Designing a nanobody against a Paenibacillus VOC domain-containing protein

The target is a VOC domain-containing protein from Paenibacillus: MMNEKEATLIKPELGGYFLYVRDLKKAIQMYCSLFEFPVKEEEVLFGHLYFMPNGIIIDSNDMEGRPIPEWLPVSLKLSTTDINTAFNYVQELGFNIVYGIDRSPIVSWFLFKDPDGNTLMMCEDHK

The starting nanobody, numbered sequentially like the target, is: DVQLQASGGGSVQAGGSLRLSCVASQNILDFSLMGWYRQVPGSQRERVALIVGSRIEYAGSVEGRFTISRDNAKNSIYLQMNNLKPEDSAVYYCRAWRGRDYWGQGTQVTVSS

In silico complex, binder last:
């Protein structure tokens, strides 16, 4: 029999994901629209933090004056039920396409970025 | 799953005090954010007081009168409400956040003139 119960030192569940931005108000509007959450600007904390219901923490702390990188690796993968509609929608919201739609029988995906250079993947899994 | 149980509401006269409690079903140190919101019928839920790590934020309307605290051993947060006013009457909800929101069922606070 195992004689010792030990709590996991590092919890395996992610506690949240920090998404760093320069213009907090603009980013809240863009990402809340992307995920169809209501915008609640009164929910900004300490002048720099915004906790989204889906596990994203939008944070402007320490971002002032930092150069915008030309390229960043993909840091988040999102899911959609309609890759074509999502492709147009992200552009309407002010995101820029990094890599256009790649289509296969199993999956379709594209890459896009926000004004701060954060790069995201949108993915539709086909049945 | 995470469950939050809020209690301590009731009726008091203006100028009175109440202490709300929220007990979590797991270690409260696991949450990035915990705190209290309130809602009057017909209005949106509004922030009252939050703990984020070591930092605390209060709504301007309650600052100086309300104090949020936590007791890690009891997996609980508290809201000490002093000098209560009729406009503080609402259902008070506790909130916890770790990768998503968790909400308690709420506890009614009624402050009469």
């Amino acid at each position: 029999m195992m004689n010792e119960k030990e709590a996991t030192l590092i919890k395996p569940e992610l506690g949240g994901y920090f998404l760093y931005v320069r213009d907090l108000k603009k980013a809240i509007q863009m990402y809340c629209s992307l995920f169809e959450f209501p915008v609640k600007e009164e929910e900004v904390l300490f002048g720099h933090l915004y906790f989204m219901p889906n596990g994203i923490i939008i944070d402007s702390n320490d971002m002032e004056g930092r150069p915008i990188p030309e390229w960043l690796p993909v840091s988040l993968k999102l899911s959609t039920t309609d890759i074509n509609t999502a492709f147009n929608y992200v552009q309407e919201l002010g995101f820029n396409i990094v890599y256009g739609i790649d289509r296969s029988p199993i999956v379709s995906w594209f890459l896009f970025k926000d004004p701060d250079g954060n790069t995201l993947m949108m993915c539709e899994d086909h049945k | 799953d995470v469950q939050l149980q809020a209690s301590g509401g009731g009726s008091v006269q203006a100028g009175g005090s109440l202490r709300l409690s929220c007990v979590a079903s797991q270690n409260i140190l696991d949450f990035s954010l915990m705190g209290w919101y309130r809602q009057v019928p017909g209005s949106q839920r509004e922030r009252v007081a939050l703990i984020v790590g070591s930092r605390i934020e209060y709504a301007g309307s309650v600052e100086g009168r309300f104090t949020i605290s936590r007791d890690n051993a009891k997996n609980s947060i508290y809201l000490q409400m002093n000098n209560l006013k009729p406009e503080d009457s609402a259902v008070y909800y506790c909130r916890a956040w770790r990768g998503r929101d968790y909400w308690g069922q709420g506890t009614q606070v009624t402050v009469s003139s």

All structures and binding outcomes here are computed predictions, and none comes from an experiment.

What do p.Leu50Val in CDR2 and p.Gly99Asn in CDR3 do to the starting nanobody?

Result: Computed binding goes up. Val50 rests on target Leu45, as leucine did. Asn99 keeps glycine's backbone hydrogen bonds to target Gly15 and Gly55 and adds packing against Leu14 and Gly15, which may explain the gain. Binder Arg95 gains a hydrogen bond to the target's Phe51 backbone, while binder Tyr37 loses one to Glu43. This variant becomes the running best.

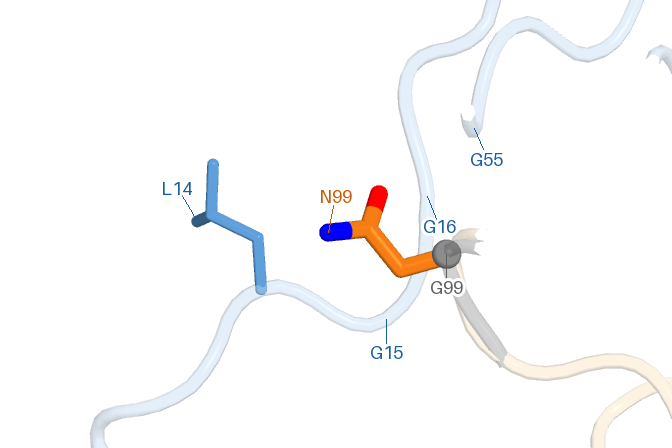
p.Gly99Asn near target Leu14, Gly15 and Gly55, with the old side chain gray, the new one orange and target residues blue. The close-ups each come from a single predicted structure, whose polar contacts are dashed; the discussion ignores those that don't recur across predictions.

How does the running best respond to p.Asp30Trp in CDR1 and p.Trp97Tyr in CDR3?

Result: The variant is predicted to bind more weakly. Asp30 forms a salt bridge with target Lys11, whereas uncharged Trp30 only grazes Thr8 and Leu9. Tyr97 keeps much of tryptophan's hydrophobic contact, including target Phe51 and Ile57, but loses Gly16. Either loss could matter, and neither substitution is kept.

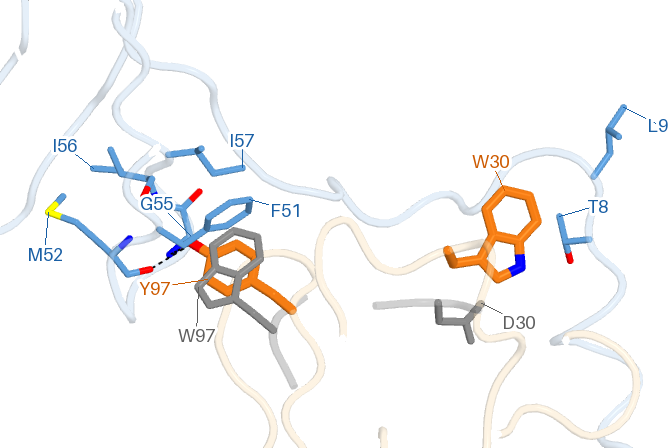
p.Trp97Tyr and p.Asp30Trp with target Thr8, Leu9, Phe51 and Ile57.

What follows from p.Leu33Phe in CDR1 together with p.Asn99Lys?

Result: Computed binding goes down sharply. Phe33 adds target Leu45 to leucine's contact with Phe51. Lys99 retains the backbone bonds but loses asparagine's packing on target Leu14 and Gly15, and binder Arg95 loses its bond to Phe51. These modest changes do not fully explain the drop. The running best stands.

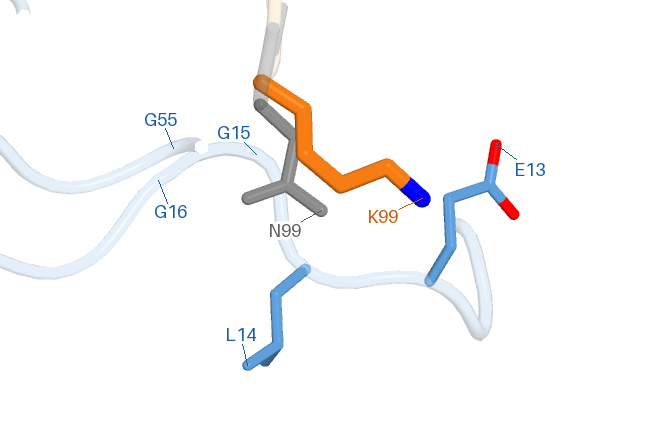
p.Asn99Lys beside target Leu14, Gly15 and Gly55.

Does pairing p.Val52Tyr in CDR2 with p.Arg100Gly in CDR3 help or hurt?

Result: The pair is predicted to bind better. Tyr52 keeps valine's contacts with target Phe46 and Phe51 and also reaches Leu49. Arg100 and Gly100 both merely brush the target around Pro53, but glycine may let the loop settle differently: binder Asn99 gains packing on Gly16 and gives up its bond to Gly55. Both substitutions carry forward.

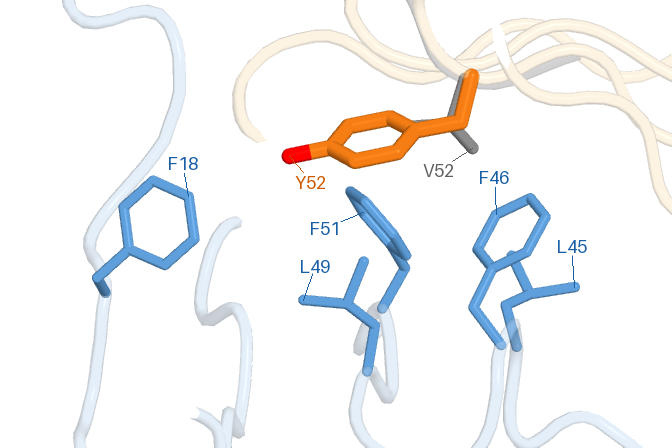
p.Val52Tyr among target Phe46, Leu49 and Phe51.

What happens with p.Tyr52Phe and p.Gly100Arg?

Result: This variant is predicted to bind far worse. Phe52 touches the same three target residues as tyrosine, and Arg100 again makes little contact. Binder Asn99 trades packing on target Leu14 and Gly16 for backbone-directed hydrogen bonds. That suggests position 100 influences its neighbor, though the contacts leave the size of the loss unexplained. Tyr52 and Gly100 stay.

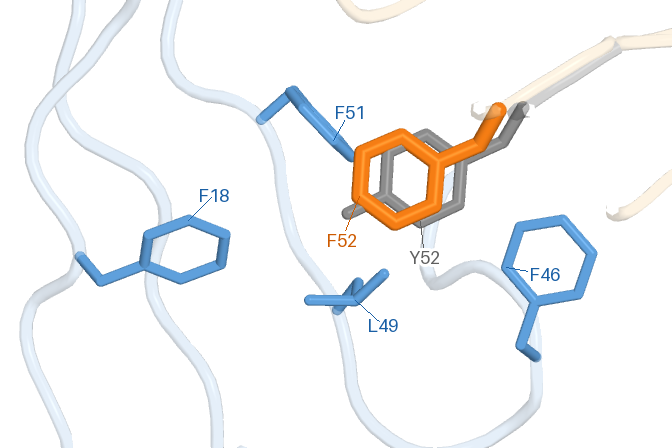
p.Tyr52Phe with target Phe46, Leu49 and Phe51.

How do the adjacent CDR3 substitutions p.Arg98Trp and p.Asn99Asp fare?

Result: Computed binding goes down. Trp98 lies against target Glu13 and Gly15 but lacks arginine's hydrogen bond to the Glu13 backbone. Asp99 loses asparagine's packing along target Leu14 to Gly16 and its backbone bond to Gly15. A negative charge may be poorly accommodated against this uncharged stretch. Both are discarded.

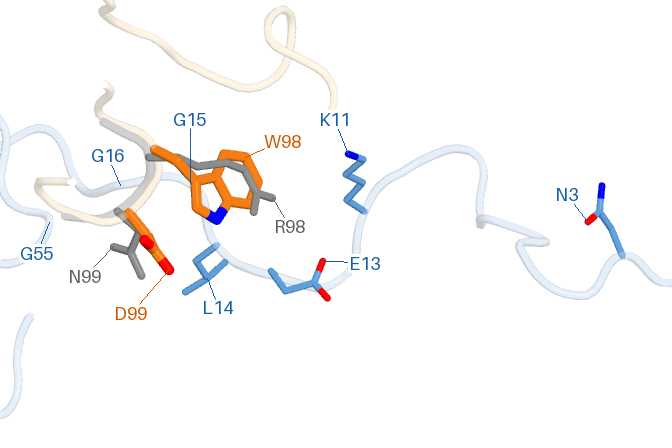
p.Asn99Asp and p.Arg98Trp along target Glu13, Leu14, Gly15 and Gly16.

What is the effect of p.Val50Leu and p.Arg55Ser in CDR2 with p.Arg95Ser in CDR3?

Result: The trio is predicted to bind more weakly. Leu50 and Ser55 preserve contact with target Leu45 and Phe46, respectively. Ser95, probably too short to replace arginine's bond to the Phe51 backbone, makes no lasting contact. Binder Arg47 and Glu57 also lose hydrogen bonds to the target's Val44 and Phe46 backbone. The running best is unchanged.

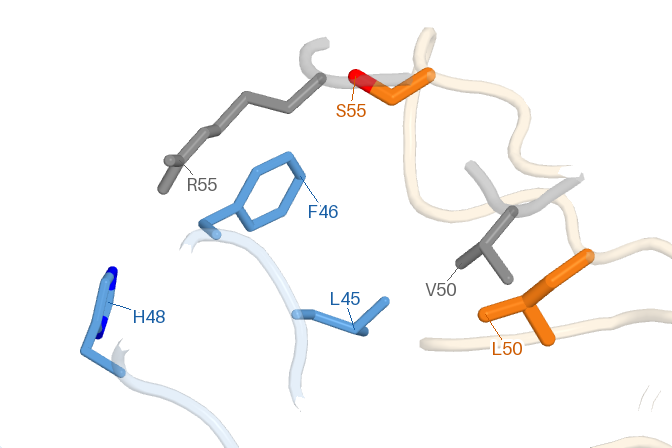
p.Arg55Ser and p.Val50Leu near target Leu45, Phe46 and His48.

Where does combining p.Ser32Leu in CDR1 with p.Tyr52Val and p.Glu57Asp in CDR2 lead?

Result: The combination is predicted to bind more tightly. Ser32 hardly reaches target Phe51, whereas Leu32 sits against the ring, a plausible hydrophobic gain. Val52 gives up Leu49 but keeps Phe46 and Phe51, so an aromatic side chain appears dispensable here. Asp57 loses glutamate's bond to the target's Phe46 backbone but packs against both Leu45 and Phe46. All three enter the running best.

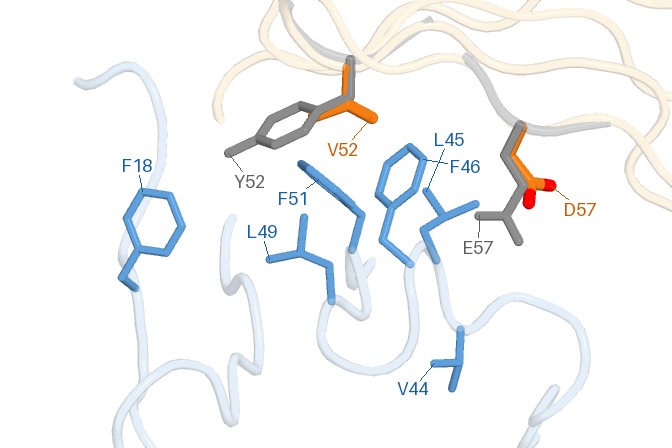
p.Tyr52Val and p.Glu57Asp with target Leu45, Phe46, Leu49 and Phe51.

What do p.Val50Tyr and p.Asn99His do?

Result: Computed binding falls steeply. Tyr50 adds target Phe46 to valine's contact with Leu45, but binder Asp57 loses Leu45, perhaps through crowding. His99 keeps the Gly15 backbone bond while packing on target Gly55 instead of Leu14. Binder Asp101 also loses its backbone bond to Pro53. Neither substitution is adopted.

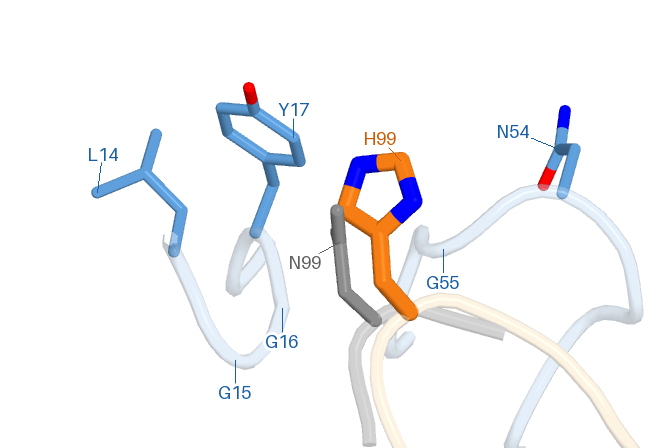
p.Asn99His near target Leu14, Gly15 and Gly55.

How does the nanobody fare with p.Leu32Glu and p.Asp57Leu?

Result: It is predicted to bind far worse, and no reliable bound arrangement emerges. Glu32 would put a charge where leucine meets target Phe51, and Leu57 would remove the carboxylate beside Leu45 and Phe46. Without dependable new contacts, these remain conjectures about the cause. The running best holds.

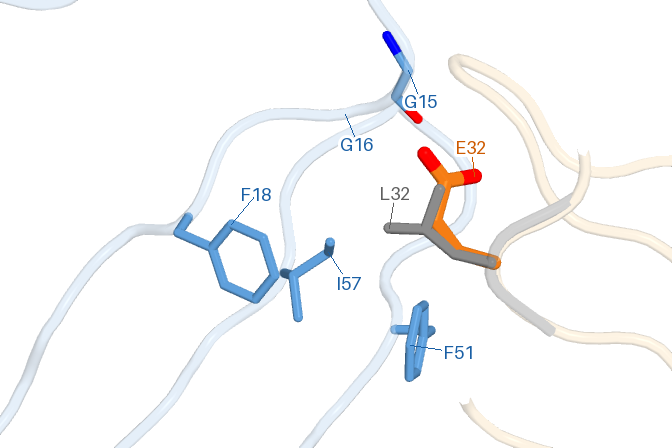
p.Leu32Glu laid onto the earlier design's pose, near target Phe18, Phe51 and Ile57.

What comes of p.Asp30Asn with p.Asp101Leu in CDR3?

Result: A weaker interaction is predicted. Asn30 still touches target Lys11 but cannot form aspartate's salt bridge. Leu101 keeps the packing on target Pro53 without the backbone hydrogen bond. Binder Arg95 switches from the Phe51 backbone to a salt bridge with Glu43, which apparently does not compensate. Both aspartates stay.

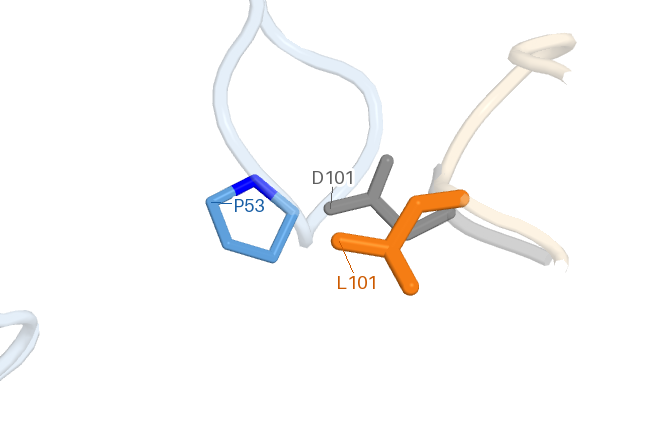
p.Asp101Leu beside target Pro53.

What happens when CDR2 takes p.Val52Pro, p.Arg55Asn and p.Asp57Glu?

Result: Computed binding goes down a long way. Pro52 contacts target Leu45 and Phe46 but loses valine's hold on Phe51, and Asn55 lacks arginine's hydrogen bond to His48. Glu57 exchanges packing on Phe46 for a bond to its backbone. Since glutamate appears in earlier running bests, the other two are likelier culprits. None is kept.

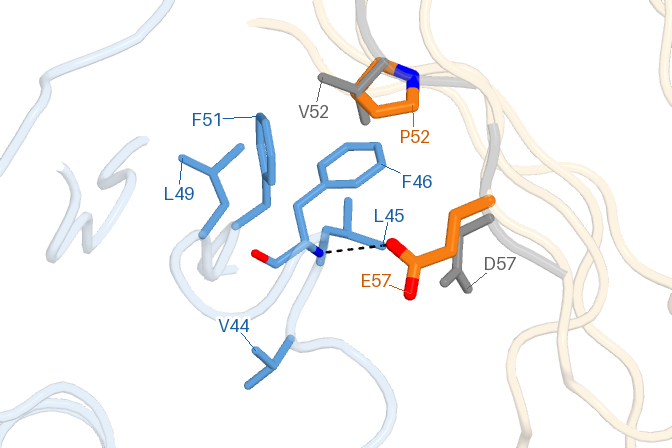
p.Val52Pro and p.Asp57Glu with target Leu45, Phe46 and Phe51.

How do p.Trp97Val and p.Arg98Tyr affect the running best?

Result: The variant is predicted to bind much more weakly. Trp97 spans target Gly16, Phe51, Gly55, Ile56 and Ile57 and hydrogen-bonds to the Met52 backbone, whereas little Val97 retains only Phe51. Tyr98 keeps arginine's packing and still bonds to target Glu13, though no longer to its backbone. Losing the broad indole ring is the likelier cause, and the pair is dropped.

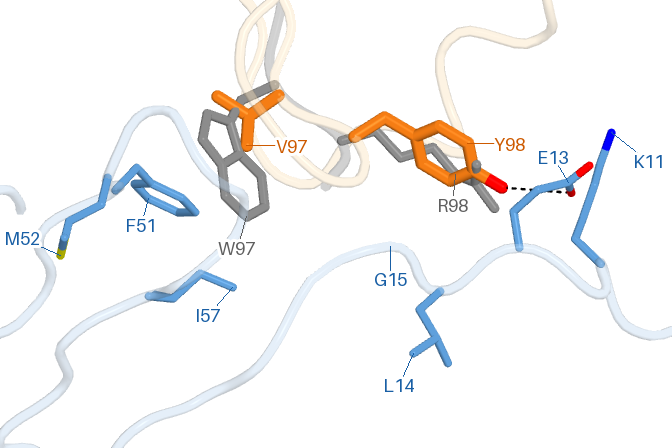
p.Trp97Val and p.Arg98Tyr with target Glu13, Gly15, Phe51 and Ile57.

What is the outcome of p.Leu32Gly plus p.Asn99Leu?

Result: Computed binding goes down. Lacking a side chain, Gly32 all but loses leucine's contact with target Phe51. Leu99 touches more of the target than asparagine does and keeps the Gly15 bond, yet binder Asp101 loses its hold on Pro53 and binder Arg95 moves from Phe51 to Glu43. Local gains seem to be outweighed by losses elsewhere. The running best remains.

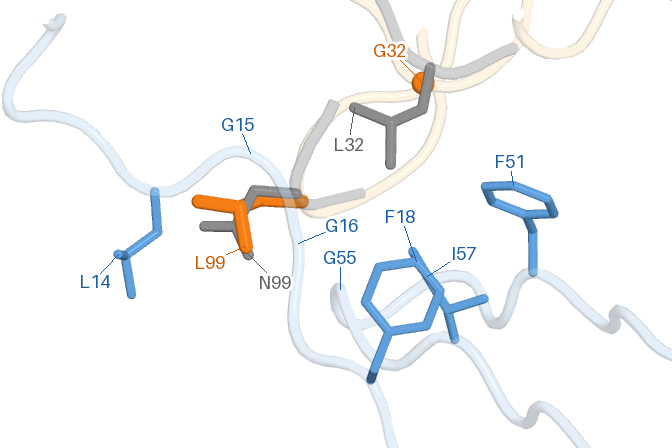
p.Asn99Leu and p.Leu32Gly near target Leu14, Gly15, Gly16 and Phe51.

What about p.Leu33Lys, p.Arg98Lys and p.Asn99Arg?

Result: These are predicted to bind worse. Lys33 reaches target Leu45 as well as Phe51, but brings a charge to hydrophobic surface. Lys98 loses arginine's bond and packing at target Glu13, so positive charge alone seems insufficient there. Arg99 bonds to the backbone of Leu14 and Gly55 instead of Gly15. All three are set aside.

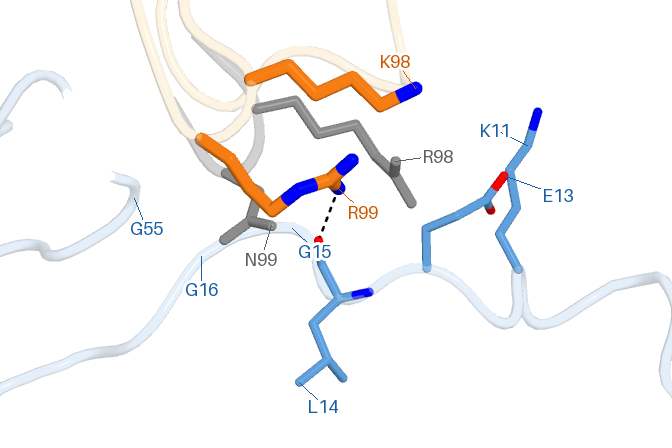
p.Asn99Arg and p.Arg98Lys along target Glu13, Leu14, Gly15 and Gly55.

What do p.Arg55His, p.Asp57Asn and p.Gly100Pro produce?

Result: Computed binding drops greatly, and the model cannot place the nanobody with confidence. The substitutions disturb Arg55, which bonds to target His48, neutralize Asp57 beside Leu45 and Phe46, and stiffen CDR3 at a flexible glycine. Any could contribute, but there are no trustworthy contacts to decide. Nothing carries forward.

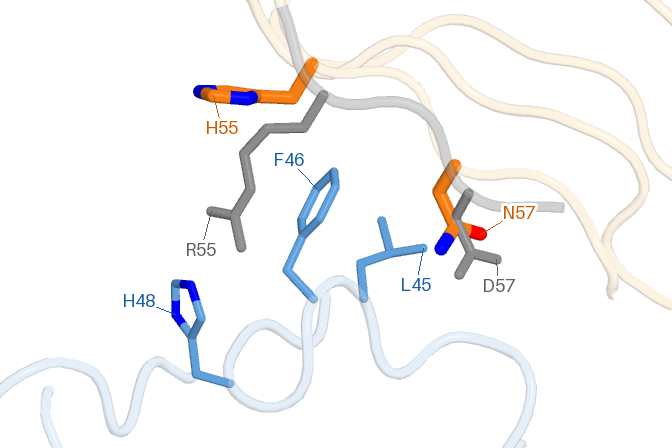
p.Asp57Asn and p.Arg55His near target Leu45, Phe46 and His48.

How does p.Ile56Tyr in CDR2 perform alongside p.Asn99Pro?

Result: The pair is predicted to bind far more weakly. Binder position 56 only skims target Phe46 with either side chain. Pro99 packs along target Leu14 to Gly16, but asparagine's backbone bond to Gly15 disappears, plausibly because proline has no amide hydrogen. Binder Arg98 also loses its bond to Glu13. The running best is retained.

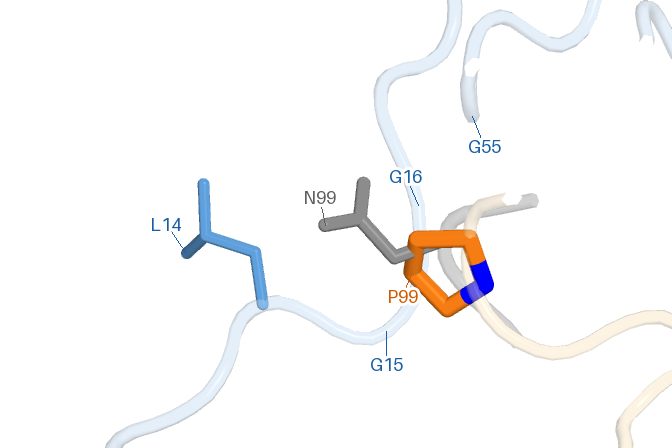
p.Asn99Pro against target Leu14, Gly15 and Gly16.

What happens with p.Asp57Tyr and p.Arg95Tyr?

Result: Computed binding goes down severely, leaving no credible docking position. Bulky rings replace Asp57, which lies against target Leu45 and Phe46, and Arg95, which bonds to the Phe51 backbone. Poor fit is possible at either site, but remains unconfirmed. Both are rejected.

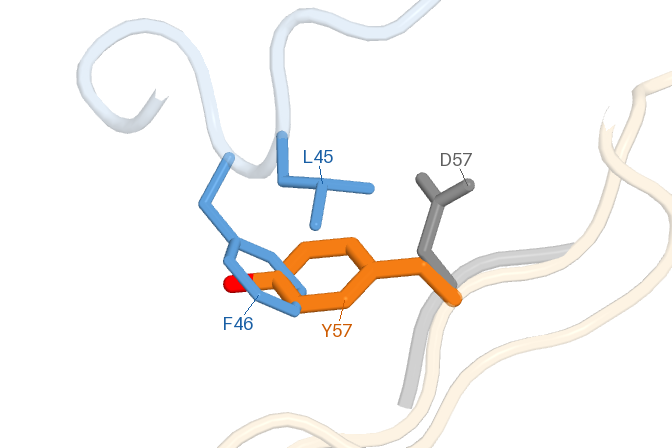
p.Asp57Tyr laid onto the earlier design's pose, beside target Leu45 and Phe46.

The best design overall carries p.Ser32Leu, p.Leu50Val, p.Glu57Asp, p.Gly99Asn and p.Arg100Gly. It has a confidently modelled interface and is predicted to bind far better than the starting nanobody: DVQLQASGGGSVQAGGSLRLSCVASQNILDFLLMGWYRQVPGSQRERVAVIVGSRIDYAGSVEGRFTISRDNAKNSIYLQMNNLKPEDSAVYYCRAWRNGDYWGQGTQVTVSS

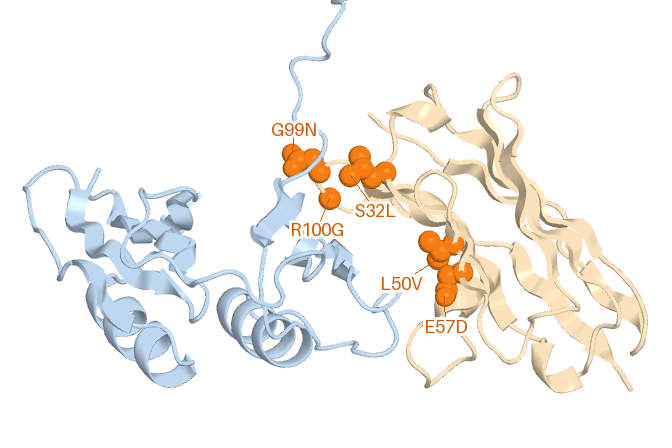
The whole final complex, with the target pale blue, the binder pale orange and side chains that differ from the start as orange spheres.

What does this target want from a binder? Every variant combines substitutions, so individual preferences are inferences. The predictions favor hydrophobic cover for target Leu45, Phe46 and Phe51, supplied by the binder's compact Leu32, Leu33, Val50 and Val52 and the broad ring of Trp97. Tyrosine is also tolerated at binder position 52.

Around that core, they favor specific polar partners: binder Asp30 for target Lys11, Arg55 for His48, and an acidic residue at binder position 57 beside Leu45 and Phe46. In CDR3, they favor Arg95, Arg98, Asn99 and Asp101, which hydrogen-bond to the target backbone at Phe51, Glu13, Gly15 and Pro53, respectively, with flexible glycine at position 100.

The predictions argue against shrinking Trp97, putting charge at binder positions 32 or 33, removing the acid at 30 or 57, and placing proline at 52, 99 or 100. They also discourage adding bulk merely to touch more of the target, since variants with larger residues at 33, 50 or 99 often gain contact in one place and lose it in another.